A nanobody against a Bacillota glucosaminidase-like protein

The target is a Bacillota protein containing a mannosyl-glycoprotein endo-beta-N-acetylglucosamidase-like domain, and the sequence used here may be just one domain of it. The site is mostly helical, with aromatic and aliphatic side chains lying beside a pair of aspartates.

Target sequence: MEVNQYFYSLAKISAQKAAENGVHVDPKFIYTQWYIETGGFTSQLQATHHNLGGVTASDGSWRHFTDFIDFANYFGNYLTYYREDGMTNATSLYSYINALYNGGYFTADFNSYYGSVLQVFNTINF

Starting nanobody, a VHH of 120 residues: QWQLVESGGGLVQAGGSLRLSCTASGFTYRIPLMGWYRQTAGNEREWVALITNKGFTLYADSVKGRFTISRDNAKNTVYLQMNSLKPEDTAVYYCTAVAEDEDGNPTEYWGQGTPVTVSS

The predicted pose of the binder on its target:
Amino acid sequence: MEVNQYFYSLAKISAQKAAENGVHVDPKFIYTQWYIETGGFTSQLQATHHNLGGVTASDGSWRHFTDFIDFANYFGNYLTYYREDGMTNATSLYSYINALYNGGYFTADFNSYYGSVLQVFNTINF
Amino acid sequence: QWQLVESGGGLVQAGGSLRLSCTASGFTYRIPLMGWYRQTAGNEREWVALITNKGFTLYADSVKGRFTISRDNAKNTVYLQMNSLKPEDTAVYYCTAVAEDEDGNPTEYWGQGTPVTVSS
């Protein structure tokens, strides 16, 4: 499937922001995560909050972003919260998802979540 | 009707410079992102640089330090200053713009391309 160039450009912005803080992740992993989280960029959370990653505010509600550029900048910094969970040099899709799991980003079964992400990743023509 | 109009391409010797420009017109809503791609014969398009309406810039590794993207939001015009050009920079350069509708739904638009030839 063809990559959505806008959302992939946003993933590149997030990856660069993370790299500025010493966290080196491939934007393809970020993009694929967002694809899964939004049901293919069709979710209500995306439409109403500009939130591609299911990020919560301190009160537990879904975090609202003014636009997708603000989200992408925030998400890059957000990934640094997983630094001690394996995110610092997550150079493979497996290590990226494993760091998210270790840090509690998702509570679903690891193999089920990773399997879904891997399937989507292998179908995207970046 | 919308338009993306590129200019500034041409022939230049290696080590030389070119400045590309691209003006977006006919868009009803804001353009949060503009950028440049390039394509050589027989290859897929390669991303070169992007710039947001808030001034954030990002470059492909192959051009970092040699190319500078800039933007005039008032004119909806993006520029690519290309310095220290190499034969491998020879390509058709495409301007891109992402425009949002009133609901924030983005669509990516492409210019017709401007050819750049860097002779050795």

Numbering runs sequentially along each chain and follows no antibody scheme. All structures here are computed, and every gain, loss or neutral effect is likewise an estimate, not a measurement.

In the starting model, binder Pro32, Leu33, Val98 and Pro106 gather around target Tyr6. In the binder's CDR2, Leu50, Phe56 and Leu58 cover target Ser9, Lys12, Ile13 and Gln16, while binder Lys54 pairs with target Asp67 and Asp70. Each variant is built from the parent sequence, meaning the best design so far, and compared with it. All swaps are in the binder.

1. The first variant puts glutamine in place of Leu58, which lies against target Lys12 and Gln16, and tryptophan in place of Val98, which touches target Tyr6. The double mutation severely compromises predicted affinity and is dropped. No reliable pose emerges. Lost hydrophobic contact at 58 or crowding at 98 could be responsible, but the two cannot be separated.

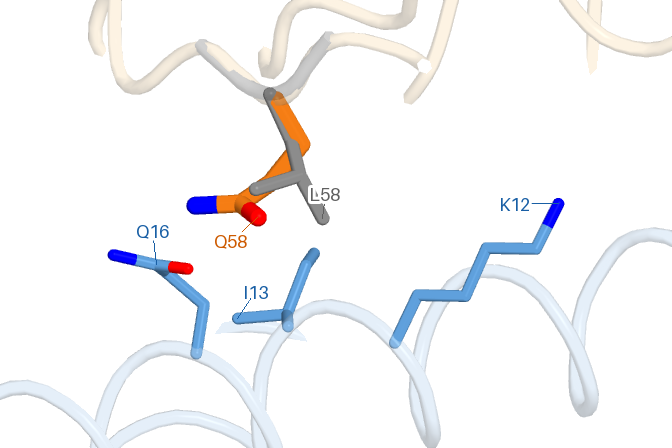
Glutamine (orange) in place of Leu58 (gray), laid onto the parent's pose, with target Lys12, Ile13 and Gln16 (blue). Throughout, dashed lines are the polar contacts of just the one model drawn; the text counts only contacts that most of the models share.

2. Isoleucine goes in place of Leu33, a CDR1 residue resting on target Tyr6 and Ser9. For this swap, predicted binding is far lower, so leucine stays. The model cannot place the binder with confidence. Since the two side chains are equal in size, shape probably matters here: isoleucine branches closer to the backbone.

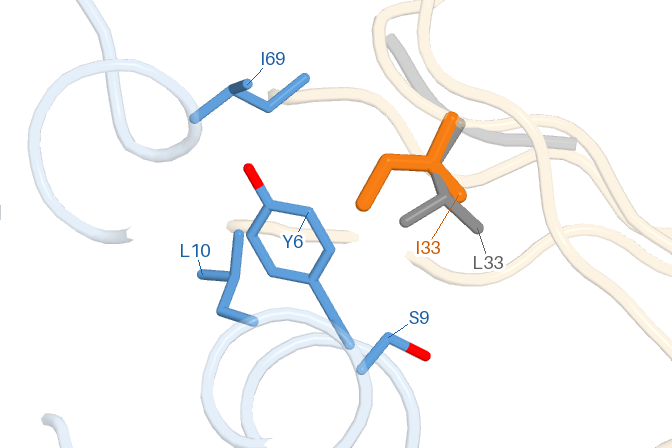
Isoleucine in place of Leu33, with target Tyr6, Ser9, Leu10 and Ile69.

3. Next comes valine in place of Glu100, in CDR3, where the glutamate only grazes target Tyr6. If valine is introduced into this parent, binding is expected to weaken, and the swap is not kept. The resulting pose is uncertain, and the glutamate's slight contact does not explain the loss.

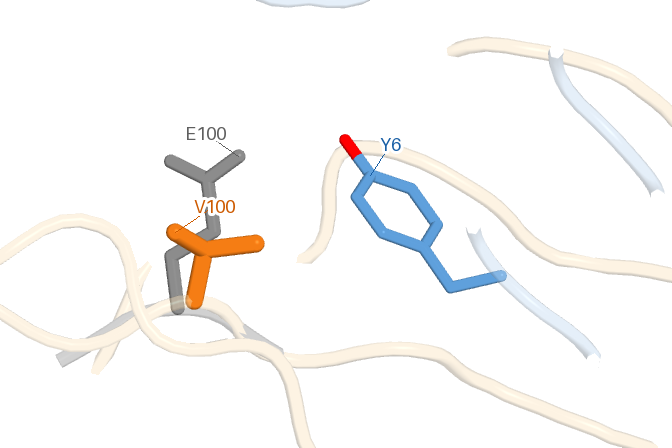
Valine in place of Glu100, with target Tyr6.

4. This variant has glutamate in place of Leu33 and tryptophan in place of Val98. Both old residues touch target Tyr6, and the leucine also meets target Ser9. The mutations sharply reduce computed affinity, and the parent sequence stands. There is no dependable pose to inspect. Burying a charge beside the ring would plausibly be costly, though the bulky tryptophan may also contribute.

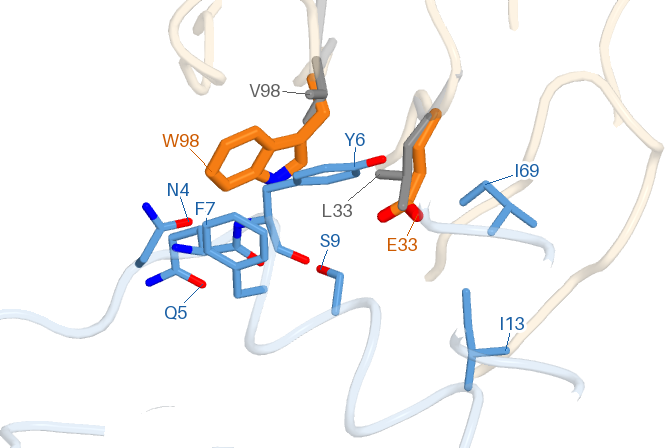
Glutamate in place of Leu33 and tryptophan in place of Val98, laid onto the parent's pose, with target residues including Gln5, Tyr6 and Ser9.

5. Aspartate goes in place of Pro32, which leans on target Tyr6, and arginine in place of Lys54, which forms salt bridges with target Asp67 and Asp70. For this pair, predicted binding is higher, and the variant becomes the parent sequence. Asp32 keeps the packing on target Tyr6 and adds a hydrogen bond to it, despite sitting near the like charge of target Asp67. Arg54 bridges to that aspartate and lies against target Asp70. Elsewhere, binder Asn53 and Glu100 gain hydrogen bonds to target Asp67 and His50 respectively, and binder Leu58 reaches target Ile13, while binder Glu108 leaves target Gln5. The richer polar network may explain the gain, but neither swap can be credited alone.

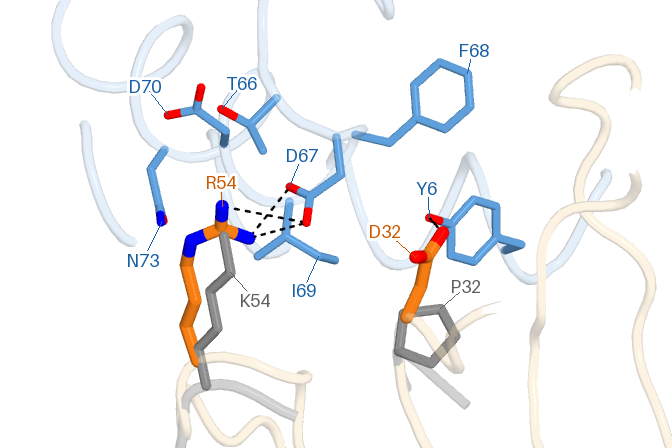
Aspartate in place of Pro32 and arginine in place of Lys54, with target residues including Tyr6, Asp67 and Asp70.

6. Now lysine goes in place of Asn53, which hydrogen-bonds to target Asp67, and glutamine in place of Thr57, which just brushes target Gln16. If both are introduced, binding is predicted to weaken greatly, so neither is retained. The model finds no settled pose. Lysine near an aspartate looks attractive on charge alone, but either longer side chain may fit poorly in CDR2.

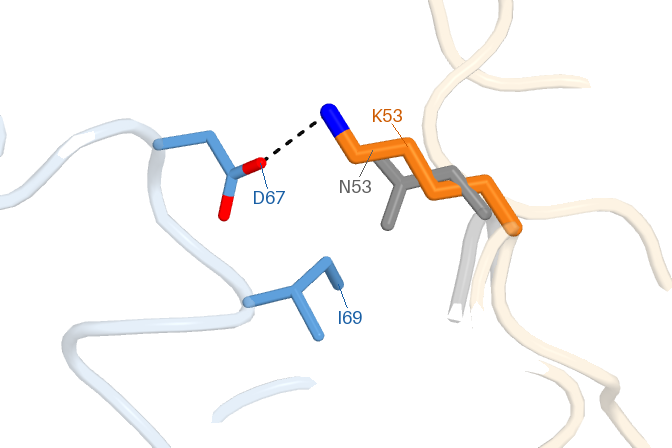
Lysine in place of Asn53, with target Asp67 and Ile69.

7. The swaps here are asparagine in place of Arg30, which skims target Thr66 and Asp67, and serine in place of Thr57, at the edge of target Gln16. The mutations spare predicted affinity, and the parent sequence is unchanged. Neither new residue makes a lasting contact, which suggests that the old side chains contribute little in this parent.

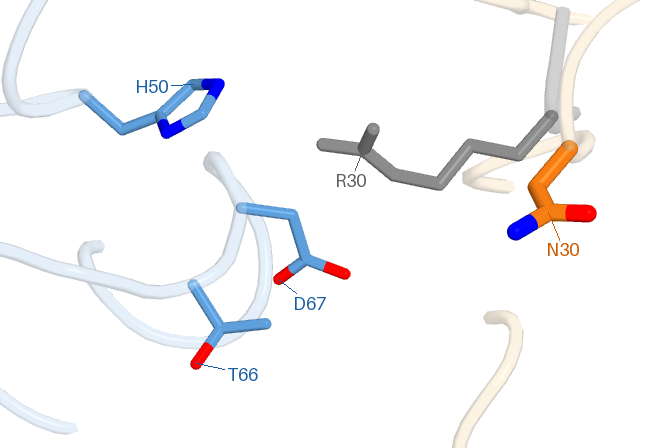
Asparagine in place of Arg30, with target His50, Thr66 and Asp67.

8. Tyrosine goes in place of Asp103, a CDR3 residue that scarcely reaches target Ala47. For this swap, computed binding is steady, and it is not carried forward. The tyrosine makes the same marginal contact, so its ring probably finds little to bury. Binder Arg30 gains a salt bridge to target Asp67, without evident net benefit.

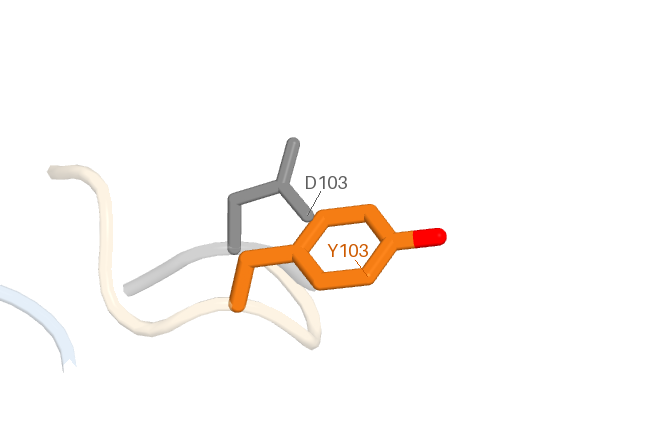
Tyrosine in place of Asp103, with no target residue near enough to draw.

9. This variant carries tyrosine in place of Leu58, which now rests on target Lys12 and Ile13. If tyrosine is introduced, binding is expected to weaken markedly, so leucine remains. No trustworthy pose results. A rigid ring with a polar tip may be too large for a helical surface that accommodates leucine.

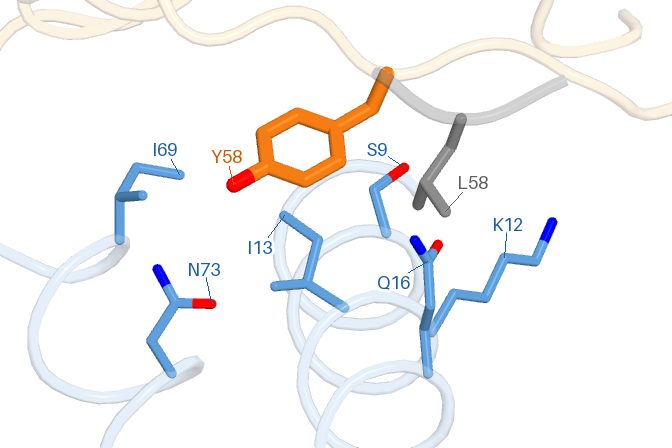
Tyrosine in place of Leu58, with target residues including Lys12, Ile13 and Gln16.

10. Alanine goes in place of Thr57, hardly in contact with target Gln16, and leucine in place of Glu100, which hydrogen-bonds to target His50 and touches target Phe68. The double mutation leaves modelled affinity about the same and is not adopted. Ala57 has no consistent partner, and Leu100 settles against target Tyr6 instead of the glutamate's partners. Binder Asn53 loses its bond to target Asp67, and binder Pro106 comes away from target Phe68. The new packing may roughly offset these losses.

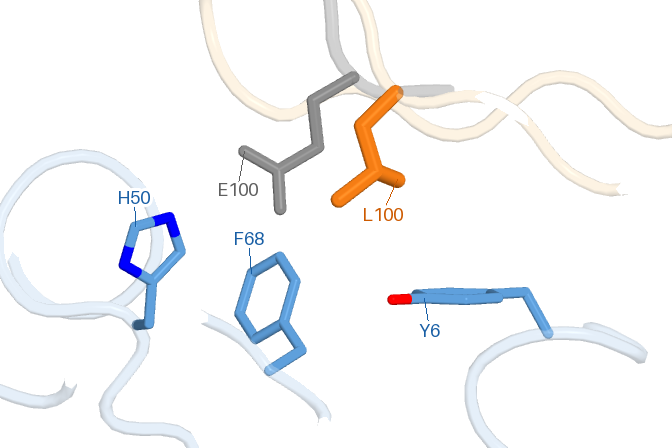
Leucine in place of Glu100, with target Tyr6, His50 and Phe68.

11. Next is serine in place of Arg54, which pairs with target Asp67 and lies along target Asp70. For this swap, predicted binding is much lower, and arginine is kept. The binder has no well-defined placement. Serine is short and neutral, so the likely cause is the loss of a positive charge able to reach the acidic patch.

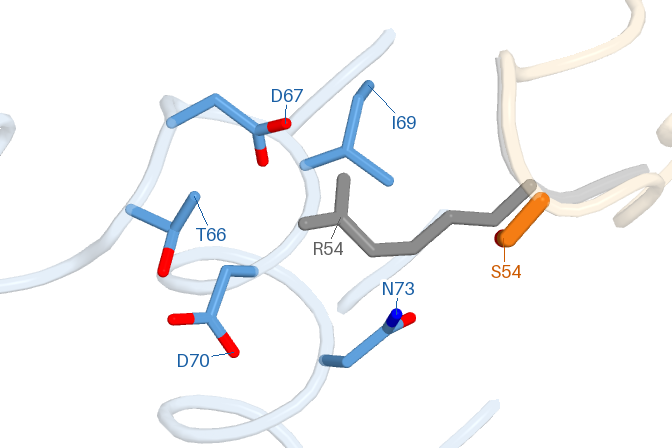
Serine in place of Arg54, with target residues including Asp67, Ile69 and Asp70.

12. Tyrosine goes in place of Arg30, on the fringe of target Thr66 and Asp67, and threonine in place of Asn53, a hydrogen-bond partner of that same aspartate. With both introduced, binding is predicted to weaken sharply, and the variant is set aside. The pose is too uncertain to read. Threonine may distort the CDR2 turn, or the ring may crowd the rim of the site.

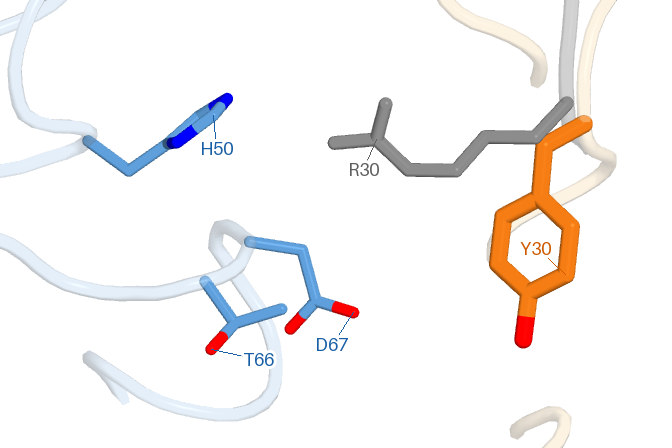
Tyrosine in place of Arg30, with target His50, Thr66 and Asp67.

13. This variant puts tryptophan in place of Asp32, which both contacts and hydrogen-bonds to target Tyr6, and leucine in place of Asn53, which bonds to target Asp67. The mutations badly compromise predicted affinity and are discarded. No convincing complex is obtained. Exchanging two compact polar residues for hydrophobic ones presumably sacrifices their hydrogen bonds, and the indole may not fit.

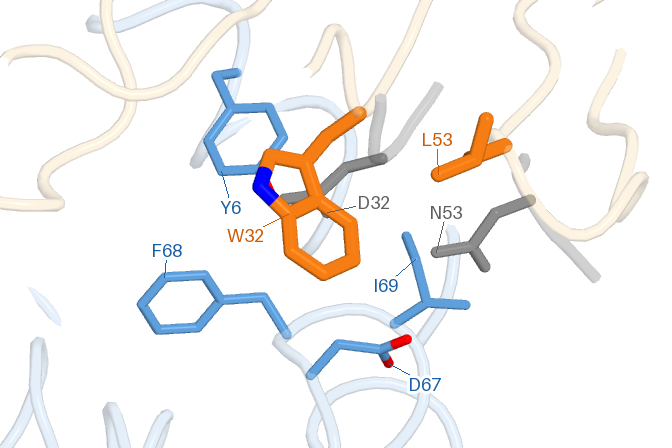
Tryptophan in place of Asp32 and leucine in place of Asn53, with target Tyr6, Asp67, Phe68 and Ile69.

14. Valine in place of Glu100 comes up again, in a parent where the glutamate bonds to target His50 and touches target Phe68. For this swap, predicted binding is far higher, and the variant becomes the parent sequence. Val100 nestles against both target Tyr6 and Phe68. Binder Arg30 gains a salt bridge to target Asp67 and the backbone of binder Gly104 bonds to target Gln46, though binder Pro106 loses target Phe68. A compact hydrophobe seems to suit the two rings, whereas leucine engages only one. The same swap is unfavorable in variant 3, whose parent differs only at 32 and 54, so its benefit appears to depend on one or both of those changes.

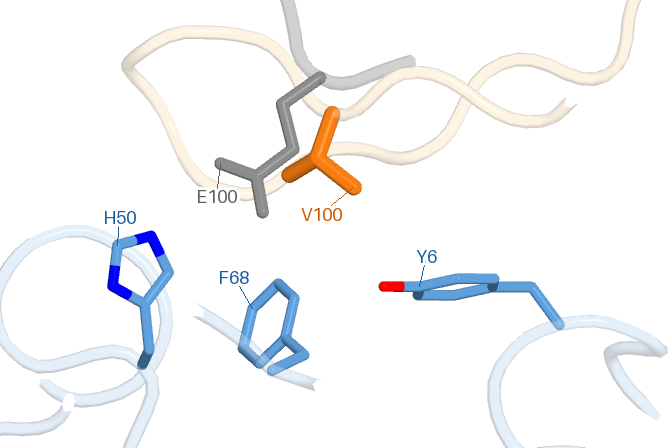
Valine in place of Glu100, with target Tyr6, His50 and Phe68.

15. Glycine goes in place of Thr57, which lightly touches target Gln16, and proline in place of Leu58, which covers target Lys12 and Ile13. If these are introduced, binding is expected to weaken greatly, so the parent sequence stands. Gly57 has no stable contact, while Pro58 meets target Ile13 and Gln16. Binder Trp47, Leu50 and Phe56 gain packing, but binder Asp32 and Arg54 lose theirs on target Tyr6 and Asp70 respectively, and binder Asn53 no longer bonds to target Asp67. Adjacent glycine and proline probably disturb the strand and shift CDR2.

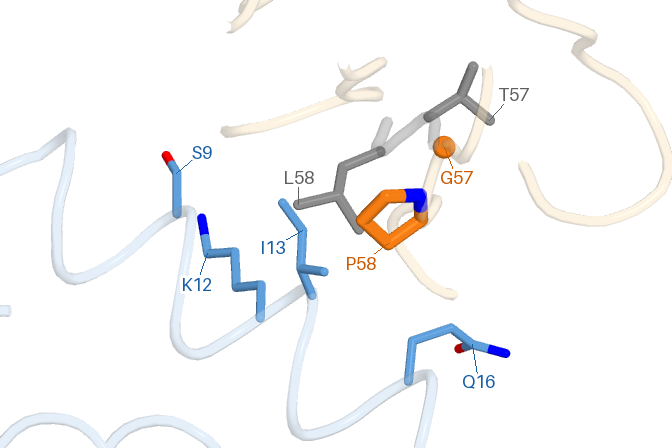
Glycine in place of Thr57 and proline in place of Leu58, with target Ser9, Lys12, Ile13 and Gln16.

16. Here lysine goes in place of Asn53, which bonds to target Asp67, and leucine in place of Arg54, which bridges to that aspartate and lies on target Ile69 and Asp70. The double mutation cuts computed affinity steeply and is not kept. Lys53 forms its own salt bridge to target Asp67, but Leu54 retains only target Ile69, and binder Arg30 loses its bridge. Even with binder Asp32 no longer near a like charge, a cation at 53 apparently cannot stand in for one at 54.

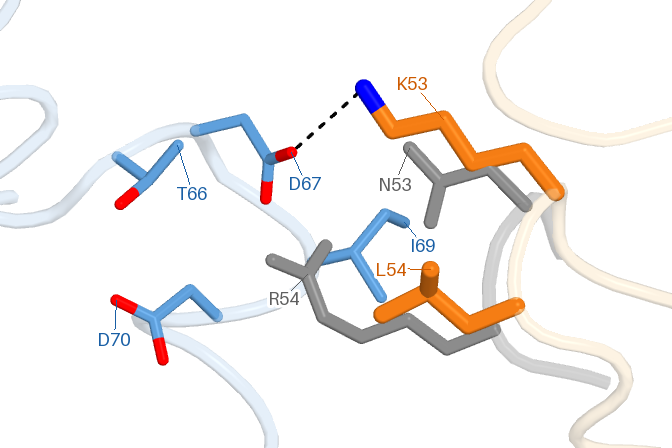
Lysine in place of Asn53 and leucine in place of Arg54, with target Thr66, Asp67, Ile69 and Asp70.

17. Methionine goes in place of Val98, which touches target Tyr6, and threonine in place of Ala99, which has no regular target contact. For this pair, predicted binding is higher, and both swaps are carried forward. Met98 spans target Gln5 and Tyr6, while Thr99 still lacks a steady partner. Binder Tyr37 and Trp47 gain packing on target Gln5 and Lys12 respectively, and binder Arg54 turns its contact with target Asp70 into a salt bridge. Target Asp67 is no longer close to binder Asp32 and loses its bond to binder Asn53. Methionine's flexible reach is a plausible cause, although threonine could help by shaping the loop.

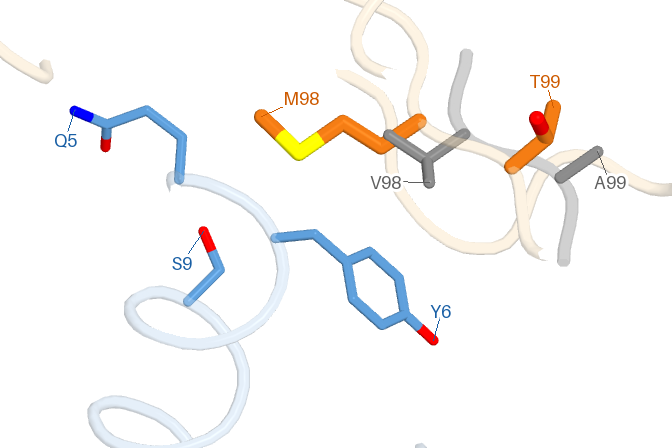
Methionine in place of Val98 and threonine in place of Ala99, with target Gln5, Tyr6 and Ser9.

The best design overall is variant 17, which is predicted to bind far better than the start. It differs by Asp32, Arg54, Met98, Thr99 and Val100, and its interface is modelled with confidence.

Final sequence: QWQLVESGGGLVQAGGSLRLSCTASGFTYRIDLMGWYRQTAGNEREWVALITNRGFTLYADSVKGRFTISRDNAKNTVYLQMNSLKPEDTAVYYCTAMTVDEDGNPTEYWGQGTPVTVSS

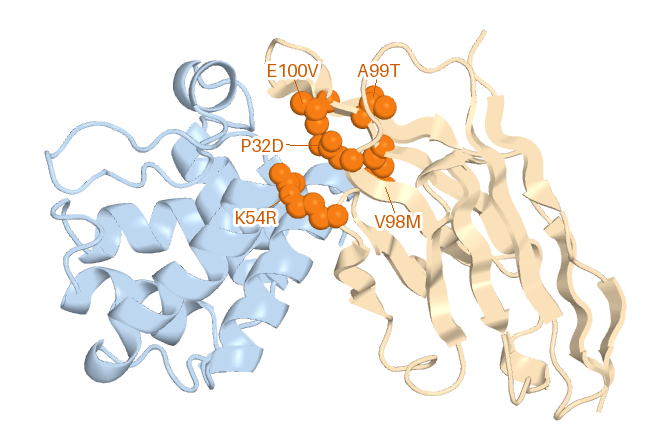
The whole final complex, with the target pale blue, the binder pale orange and the side chains that differ from the start as orange spheres.

The predictions favor a binder that closely surrounds target Tyr6, using Leu33, Met98, Val100 and Pro106 for nonpolar contact and Asp32 for a hydrogen bond. Valine at 100 also reaches target Phe68, but its benefit is seen only with binder Asp32 and Arg54 present. Target Asp67 and Asp70 call for a long, positive side chain at binder position 54, with binder Arg30 alongside. Along the helix bearing target Lys12, Ile13 and Gln16, the models favor keeping the binder's hydrophobic Phe56 and Leu58.

They argue against isoleucine at binder position 33, tyrosine at 58 and removal of the charge at 54. Tryptophan at 32 or 98, glutamate at 33, replacements for Asn53, and glutamine or proline at 58 also look unfavorable, though each is seen only alongside another swap. Serine or alanine at 57 and tyrosine at 103 appear tolerated, with no predicted gain.